Biochemist: The target is a bacterial cupin domain-containing protein: MRSMIKSFSASLAALALTAGGSPAPAATCAAPGGNPLSQAPTSPKGVTDTVLSSVALGPEIGVDGRQLRTRRLVVQPGGIVPLHSHKDRPALIYTMSGAITEYSSACGKPIEHRAGDISREAEGLSHYWVNHGKVAAVLLSSDVYHGN

The starting nanobody, numbered sequentially along its chain, is: QVQLQESGGGLVMTGGSLRLSCAVSGRTSRLQIVAWFRQAPGKEREFVSGMDLGDDNTYSADSVKDRFTISRDKTKNTVYLQMNSLKPEDTAVYYCAASDNDDFMGITNAKEYDYWGQGTQVTVSS

Computed backbone of the complex, before any changes:
């Protein structure tokens, strides 16, 4: 007497626990500490600054007097983005083309930025940037600033 | 709105000192940057010194760096320009300016300033 019961196993698809790919890392600090900024340049040189668009945050999220803004900076060879800080103006800086060097209160060595790199600028960071190269550096700066 | 009133200008000998004051009144809580500009006869208005009110960073034109100091007194809502080692080339009308925008890249650009004082004359004689 043969009775074969064919069992169909329903395979539950296992949820993959793979973390999504990490975003490309920002240009990284190679040494702890901070650059001395007492002799940092305080005037722009060879830099153009064009506002591309902005969003008033009052109507969008109830934060009056603030805007989300994207600017394009073009920094010529030998150009300087002068000393400034990010106490209350968080920013993300994308290097669109060329290369540029950052001197930061948060890093003991200069930070090299190349096309595709992004910088996170917040928490009271102070810094300046110099284009030591032979071609223009093009940066996209997105920030939450105080403005009309 | 915001009102700015300069004072402290006058006639001074070469090598002398002056302190300019800018009284700031009105709706001042949104101000982000303040600066001094000057205009000599026949010249464009030019940046002298400015301050980011959020982080107290100061910015100065190279021609006045080490001679002029911008400062403020928060309790009096007053901005100062201490001018030392004055030269005949410093002769100009000095203007106080302020903005609600925190754009440090524009701190040297007069077009970025929303509010202006009437100016105070500084004359440096030999």
């Amino acid at each position: 007497m043969r009775s074969m019961i064919k069992s169909f196993s329903a395979s539950l698809a296992a949820l993959a626990l793979t973390a999504g790919g990490s975003p490309a890392p920002a240009a990284t600090c190679a040494a702890p500490g901070g650059n001395p900024l007492s002799q940092a340049p305080t005037s722009p040189k060879g830099v153009t600054d064009t506002v591309l668009s902005s969003v008033a945050l009052g109507p969008e999220i109830g934060v009056d007097g603030r805007q989300l803004r994207t600017r394009r900076l073009v920094v010529q060879p030998g150009g300087i983005v002068p000393l400034h800080s990010h106490k209350d103006r968080p920013a993300l800086i994308y290097t669109m083309s060329g290369a540029i060097t950052e001197y930061s209160s948060a890093c003991g060595k200069p930070i090299e930025h190349r096309a595709g790199d992004i910088s996170r600028e917040a928490e009271g960071l102070s810094h300046y940037w110099v284009n030591h190269g032979k071609v223009a550096a093009v940066l996209l700066s997105s920030d939450v600033y105080h403005g009309n | 709105q915001v009102q700015l009133q300069e004072s402290g200008g006058g006639l001074v000998m070469t090598g002398g000192s002056l302190r300019l004051s800018c009284a700031v009144s009105g709706r001042t809580s949104r101000l982000q940057i303040v600066a001094w500009f000057r205009q000599a006869p026949g010249k464009e208005r030019e940046f002298v010194s400015g301050m980011d009110l959020g982080d107290d960073n100061t910015y100065s034109a190279d021609s006045v760096k080490d001679r002029f100091t911008i400062s403020r007194d928060k309790t009096k809502n007053t901005v100062y320009l201490q001018m030392n080692s004055l030269k005949p080339e410093d002769t100009a009308v000095y203007y106080c300016a302020a903005s609600d925008n925190d754009d440090f890249m524009g701190i040297t650009n007069a077009k970025e300033y929303d509010y202006w004082g009437q100016g105070t004359q500084v004359t440096v004689s030999s």

Structural biologist: All structures here, and all verdicts on whether binding rises, falls or holds, are computed rather than measured.

Biochemist: What happens with the binder mutations Q32D in CDR1 and M105Q in CDR3?

Structural biologist: They are predicted to weaken binding greatly. In the starting design, our reference, Q32 hydrogen-bonds to target H146, and M105 rests against target V47 and P82. The variant cannot be placed reliably, but a polar amide plausibly suits that nonpolar patch poorly.

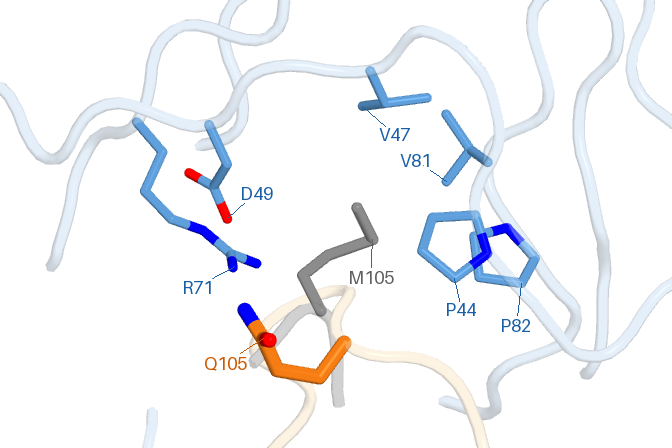
M105Q near target V47, V81 and P82, with the old side chain gray, the new one orange and target residues blue. These views use one predicted model apiece and draw its polar contacts as dashes; some don't hold up in repeat predictions, and the text doesn't count them.

Biochemist: How about Q32P with F104E in CDR3?

Structural biologist: The pair is predicted to be neutral, so the reference stays. P32 gives up the bond to target H146. F104 lies against target V81, P82, H84 and R89, whereas E104 keeps H84 and forms salt bridges with R71 and R89. Charge pairing may offset the lost contacts.

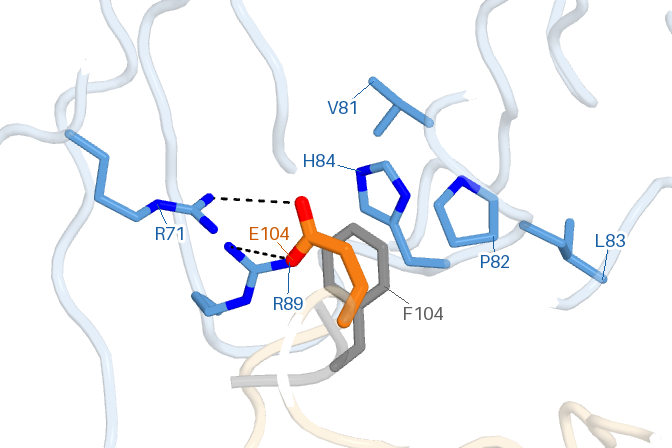
F104E with target R71, P82, H84 and R89.

Biochemist: And Q32L together with D55Y in CDR2?

Structural biologist: That is a much poorer predicted binder. Leucine cannot make Q32's side-chain bond to target H146, and a bulky ring replaces the aspartate bonded to target S85. The pose is too uncertain to separate their effects.

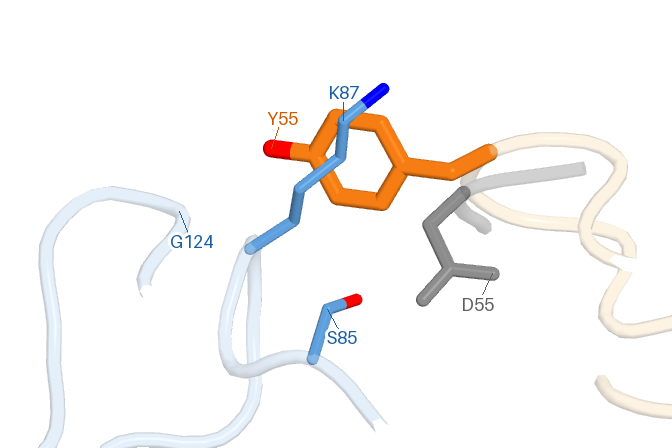
D55Y overlaid on the reference pose, near target S85 and K87.

Biochemist: What do D100L and D102Y do in CDR3?

Structural biologist: They are predicted to be harmful. D100 only grazes target H146 and G147, but D102 sits against Y145 and hydrogen-bonds to H146. Tyrosine may fit there badly, though no dependable pose confirms it.

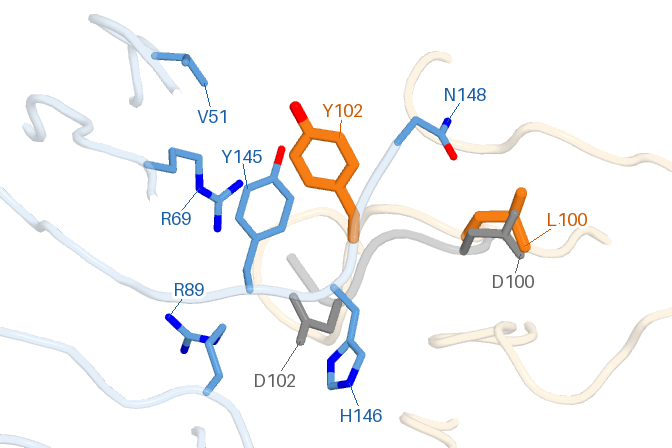
D102Y and D100L overlaid on the reference pose, near target Y145, H146 and N148.

Biochemist: Suppose we combine G54D in CDR2 with D102S.

Structural biologist: That is predicted to be harmless, with no gain, so the reference holds. G54 skims target K87, and D54 also brushes S85, D88, R89 and H146. S102 loses the hold on Y145 and H146, while binder M105 gains target L73 and V81. D102's bonds therefore seem dispensable in this combination.

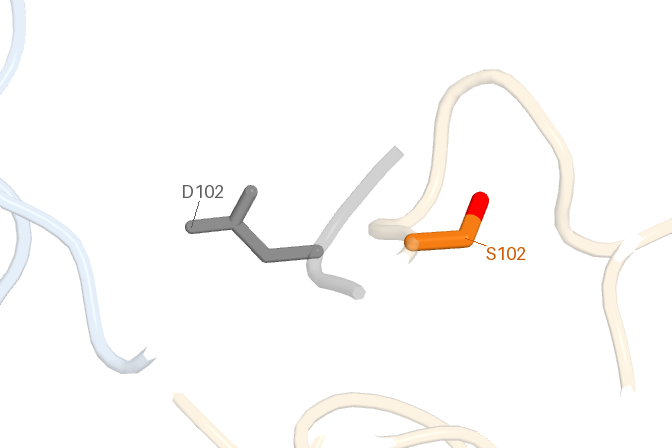
D102S, with the reference binder overlaid on the new pose and no target residue close enough to draw.

Biochemist: What about Y59R in CDR2 with D102N?

Structural biologist: It comes out behind in the prediction. Y59 leans on target T42 and hydrogen-bonds to the L83 backbone. Arginine removes that ring, while asparagine removes the charge beside target H146. Where either new side chain settles is unclear.

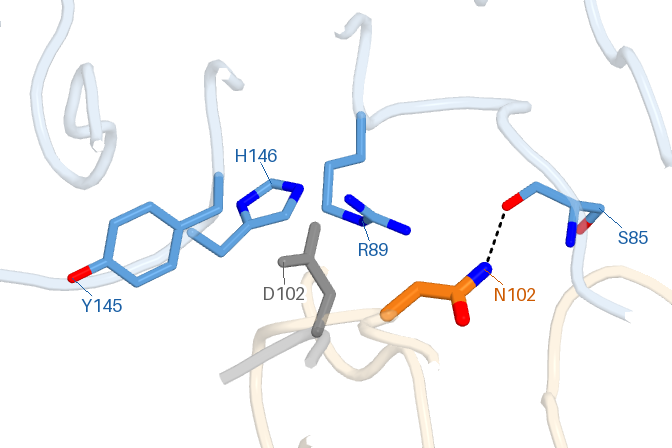
D102N with target R89, Y145 and H146.

Biochemist: And Y59Q with M105N?

Structural biologist: Binding is predicted to weaken, and the placement is unreliable. Amides replace both the ring against target T42 and the methionine against V47 and P82, so lost nonpolar contact is a reasonable guess.

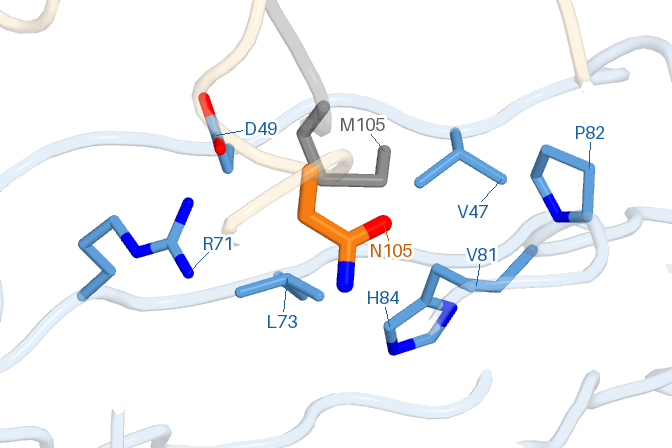
M105N with target V47, L73, V81 and P82.

Biochemist: How do N101W and D102E fare in CDR3?

Structural biologist: They are predicted to be strongly deleterious. N101 hydrogen-bonds to the backbone of target N148, next to D102's bonds with H146. Both replacements are larger and might crowd this stretch, but there is no trustworthy pose to check.

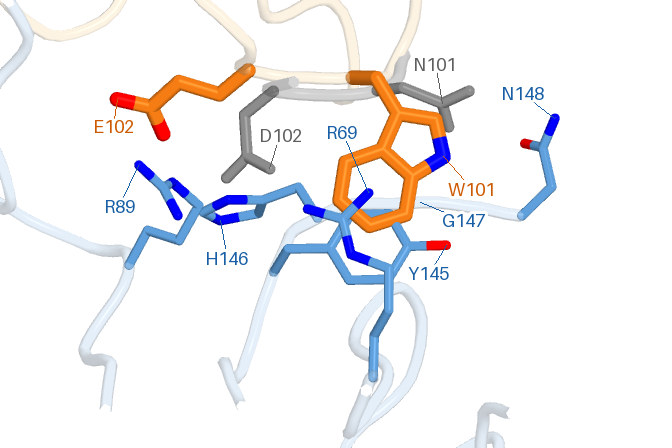
D102E and N101W overlaid on the reference pose, near target Y145, H146 and N148.

Biochemist: What if we make D55E and Y59K?

Structural biologist: The variant falls far behind in the prediction. Glutamate lengthens the acid bonded to target S85, and lysine removes the ring beside T42 and L83. With the pose unresolved, neither can be singled out.

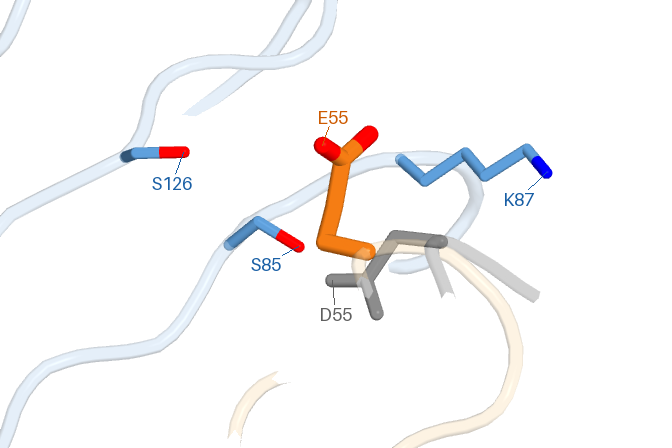
D55E with target S85 and K87.

Biochemist: And Y59L paired with D100S?

Structural biologist: This is a far poorer predicted binder, with no settled pose. Leucine lacks tyrosine's flat ring and its hydroxyl for bonding to target L83. Since D100 hardly engages the target, I suspect Y59L, although D100 could help shape CDR3.

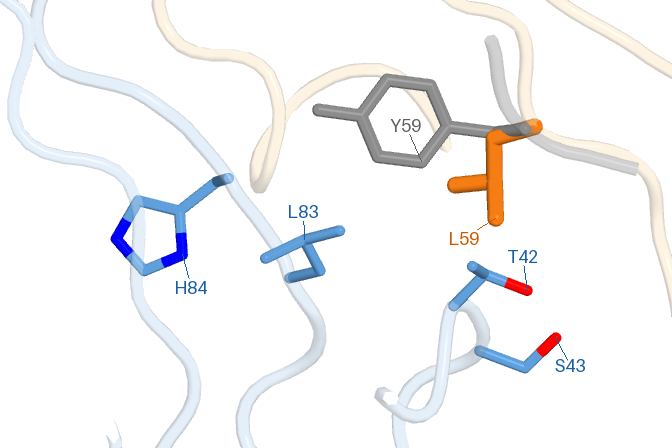
Y59L with target T42, L83 and H84.

Biochemist: What about tyrosines at both positions, D102Y and F104Y?

Structural biologist: They are predicted to be very harmful. One replaces the acid bonded to target H146, and the other adds a hydroxyl to the ring by V81, P82, H84 and R89. Crowding is conceivable, but the new contacts cannot be determined.

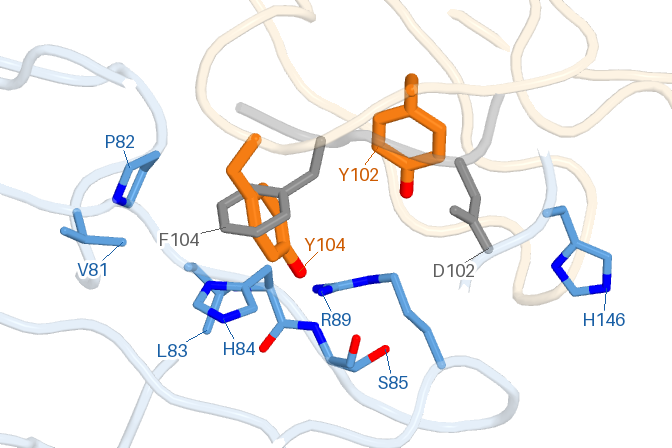
F104Y and D102Y overlaid on the reference pose, near target P82, H84, R89 and H146.

Biochemist: What comes of D103S and M105F in CDR3?

Structural biologist: They are predicted to strengthen binding, and this variant becomes the reference. D103 forms salt bridges with target R69 and R71 but sits near the like-charged D49. S103 instead hydrogen-bonds to D49. F105 keeps methionine's contacts with target V47 and P82, adds P44, T48, D49, L73 and V81, and bonds to D49 through its backbone. Relieved repulsion and fuller hydrophobic contact may both contribute. The pose also shifts: binder Q32 leaves target H146, and binder D55 trades its S85 bond for a salt bridge with R89.

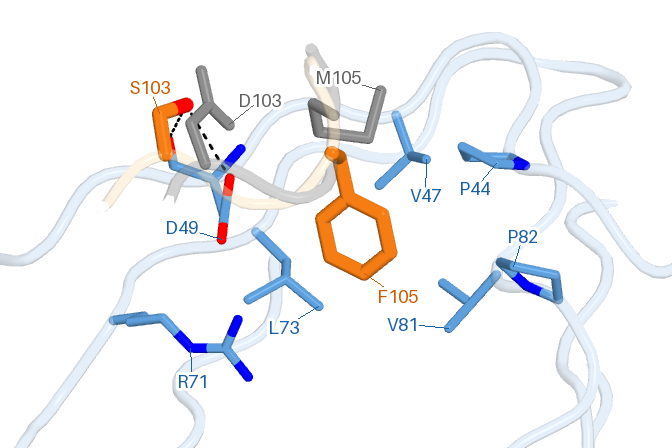
M105F and D103S near target V47, D49, L73 and P82, with the previous binder overlaid on the new pose.

Biochemist: On that background, what do R30K in CDR1 and T108V in CDR3 do?

Structural biologist: They give a better predicted binder, which becomes the reference. R30 has no consistent partner, and K30 just brushes target N148. Residue 108 touches target P44 either way. Swapping a hydroxyl for a methyl may suit the proline ring, but the contacts hardly explain the gain.

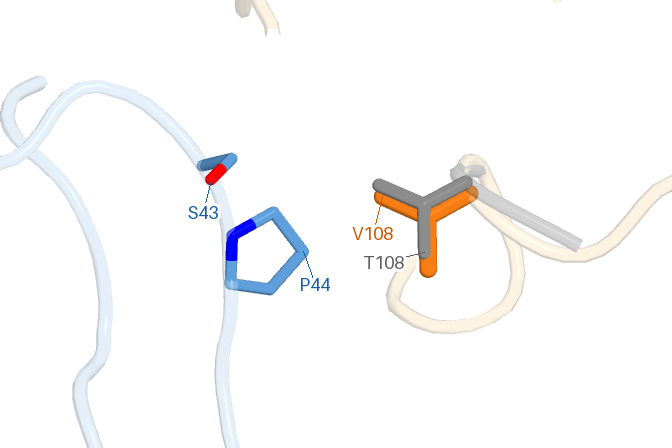
T108V with target S43 and P44.

Biochemist: How about Y59S with D102P?

Structural biologist: Binding is predicted to weaken sharply. In this pose Y59 covers target T42 and P82, while S59 offers only a hydrogen bond to the T42 backbone. P102 loses D102's contact with target V51 and may constrain the loop. New bonds from binder Q32 and D52 to target Y145 apparently cannot compensate.

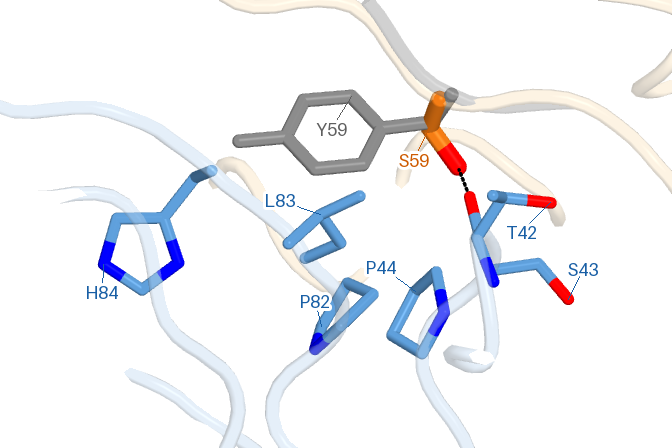
Y59S with target T42, P44 and P82.

Biochemist: And G54L with S103R?

Structural biologist: That comes out far behind in the prediction. L54 reaches target Y145 and H146, where glycine only skims H146. However, R103 loses serine's bond to the backbone of target D49 and scarcely meets that residue, despite their opposite charges. Close fit may matter more than charge here, though losing glycine's flexibility could also hurt.

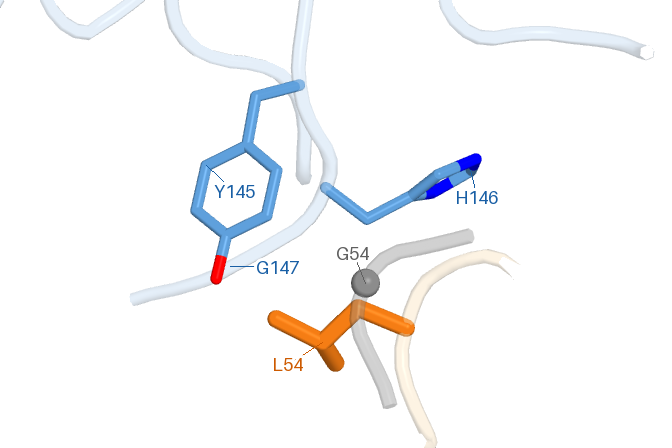
G54L with target Y145, H146 and G147.

Biochemist: What happens with F104I and G106S in CDR3?

Structural biologist: The pair is predicted to be beneficial and is carried into the reference. Residue 104 keeps its backbone bond to target D49, and residue 106 still only grazes D49. Elsewhere, binder D52 gains a hydrogen bond and close contact with target Y145. The loop may settle differently, but the mutated residues' own contacts do not account for the gain.

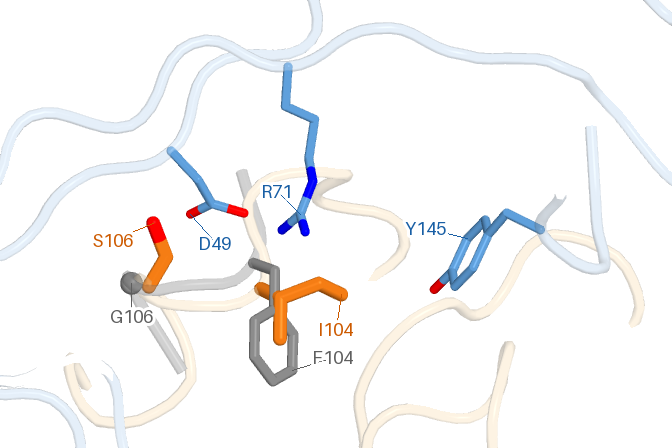
F104I and G106S with target D49, R71 and Y145.

Biochemist: And D55L with D102S?

Structural biologist: They are predicted to be highly deleterious. L55 loses the salt bridge to target R89, and S102 loses contact with V51. The pose moves, and binder N57, S60 and K65 lose contacts with target H84, T42 and A40, respectively. D102S was tolerated earlier, which points toward D55L, but that was with another partner mutation and another pose.

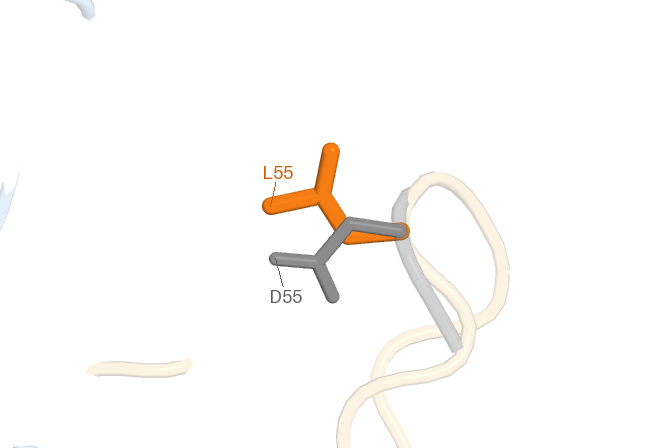
D55L, with the reference binder overlaid on the new pose and no target residue close enough to draw.

Biochemist: Which design is best overall?

Structural biologist: The one carrying R30K, D103S, F104I, M105F, G106S and T108V. It is a far better predicted binder than the start, with a confidently modelled interface: QVQLQESGGGLVMTGGSLRLSCAVSGRTSKLQIVAWFRQAPGKEREFVSGMDLGDDNTYSADSVKDRFTISRDKTKNTVYLQMNSLKPEDTAVYYCAASDNDSIFSIVNAKEYDYWGQGTQVTVSS

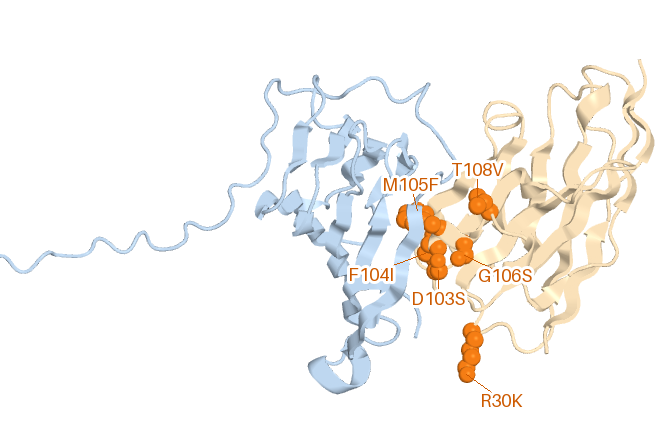
The final complex, with the target pale blue, the binder pale orange and side chains that differ from the start as orange spheres.

Biochemist: So what does this target want from a binder?

Structural biologist: In CDR3, the predictions favor a large hydrophobic side chain at 105, with phenylalanine covering target P44, V47, L73, V81 and P82. They favor a small hydrogen-bonding residue at 103 beside target D49, which the backbones of 104 and 105 also engage. Nonpolar I107 and V108 meet target P44, and D102 meets V51.

In CDR2, they favor keeping D55 for target R89 and Y59 for P82, since every variant replacing either falls behind. Binder D52 holds target Y145, N57 meets H84 and S85, and framework S60 and K65 engage T42 and A40.

They disfavor polar amides at 105, arginine or an acid at 103, and larger residues or proline at 102. Because the mutations come in pairs, each of these preferences remains an inference.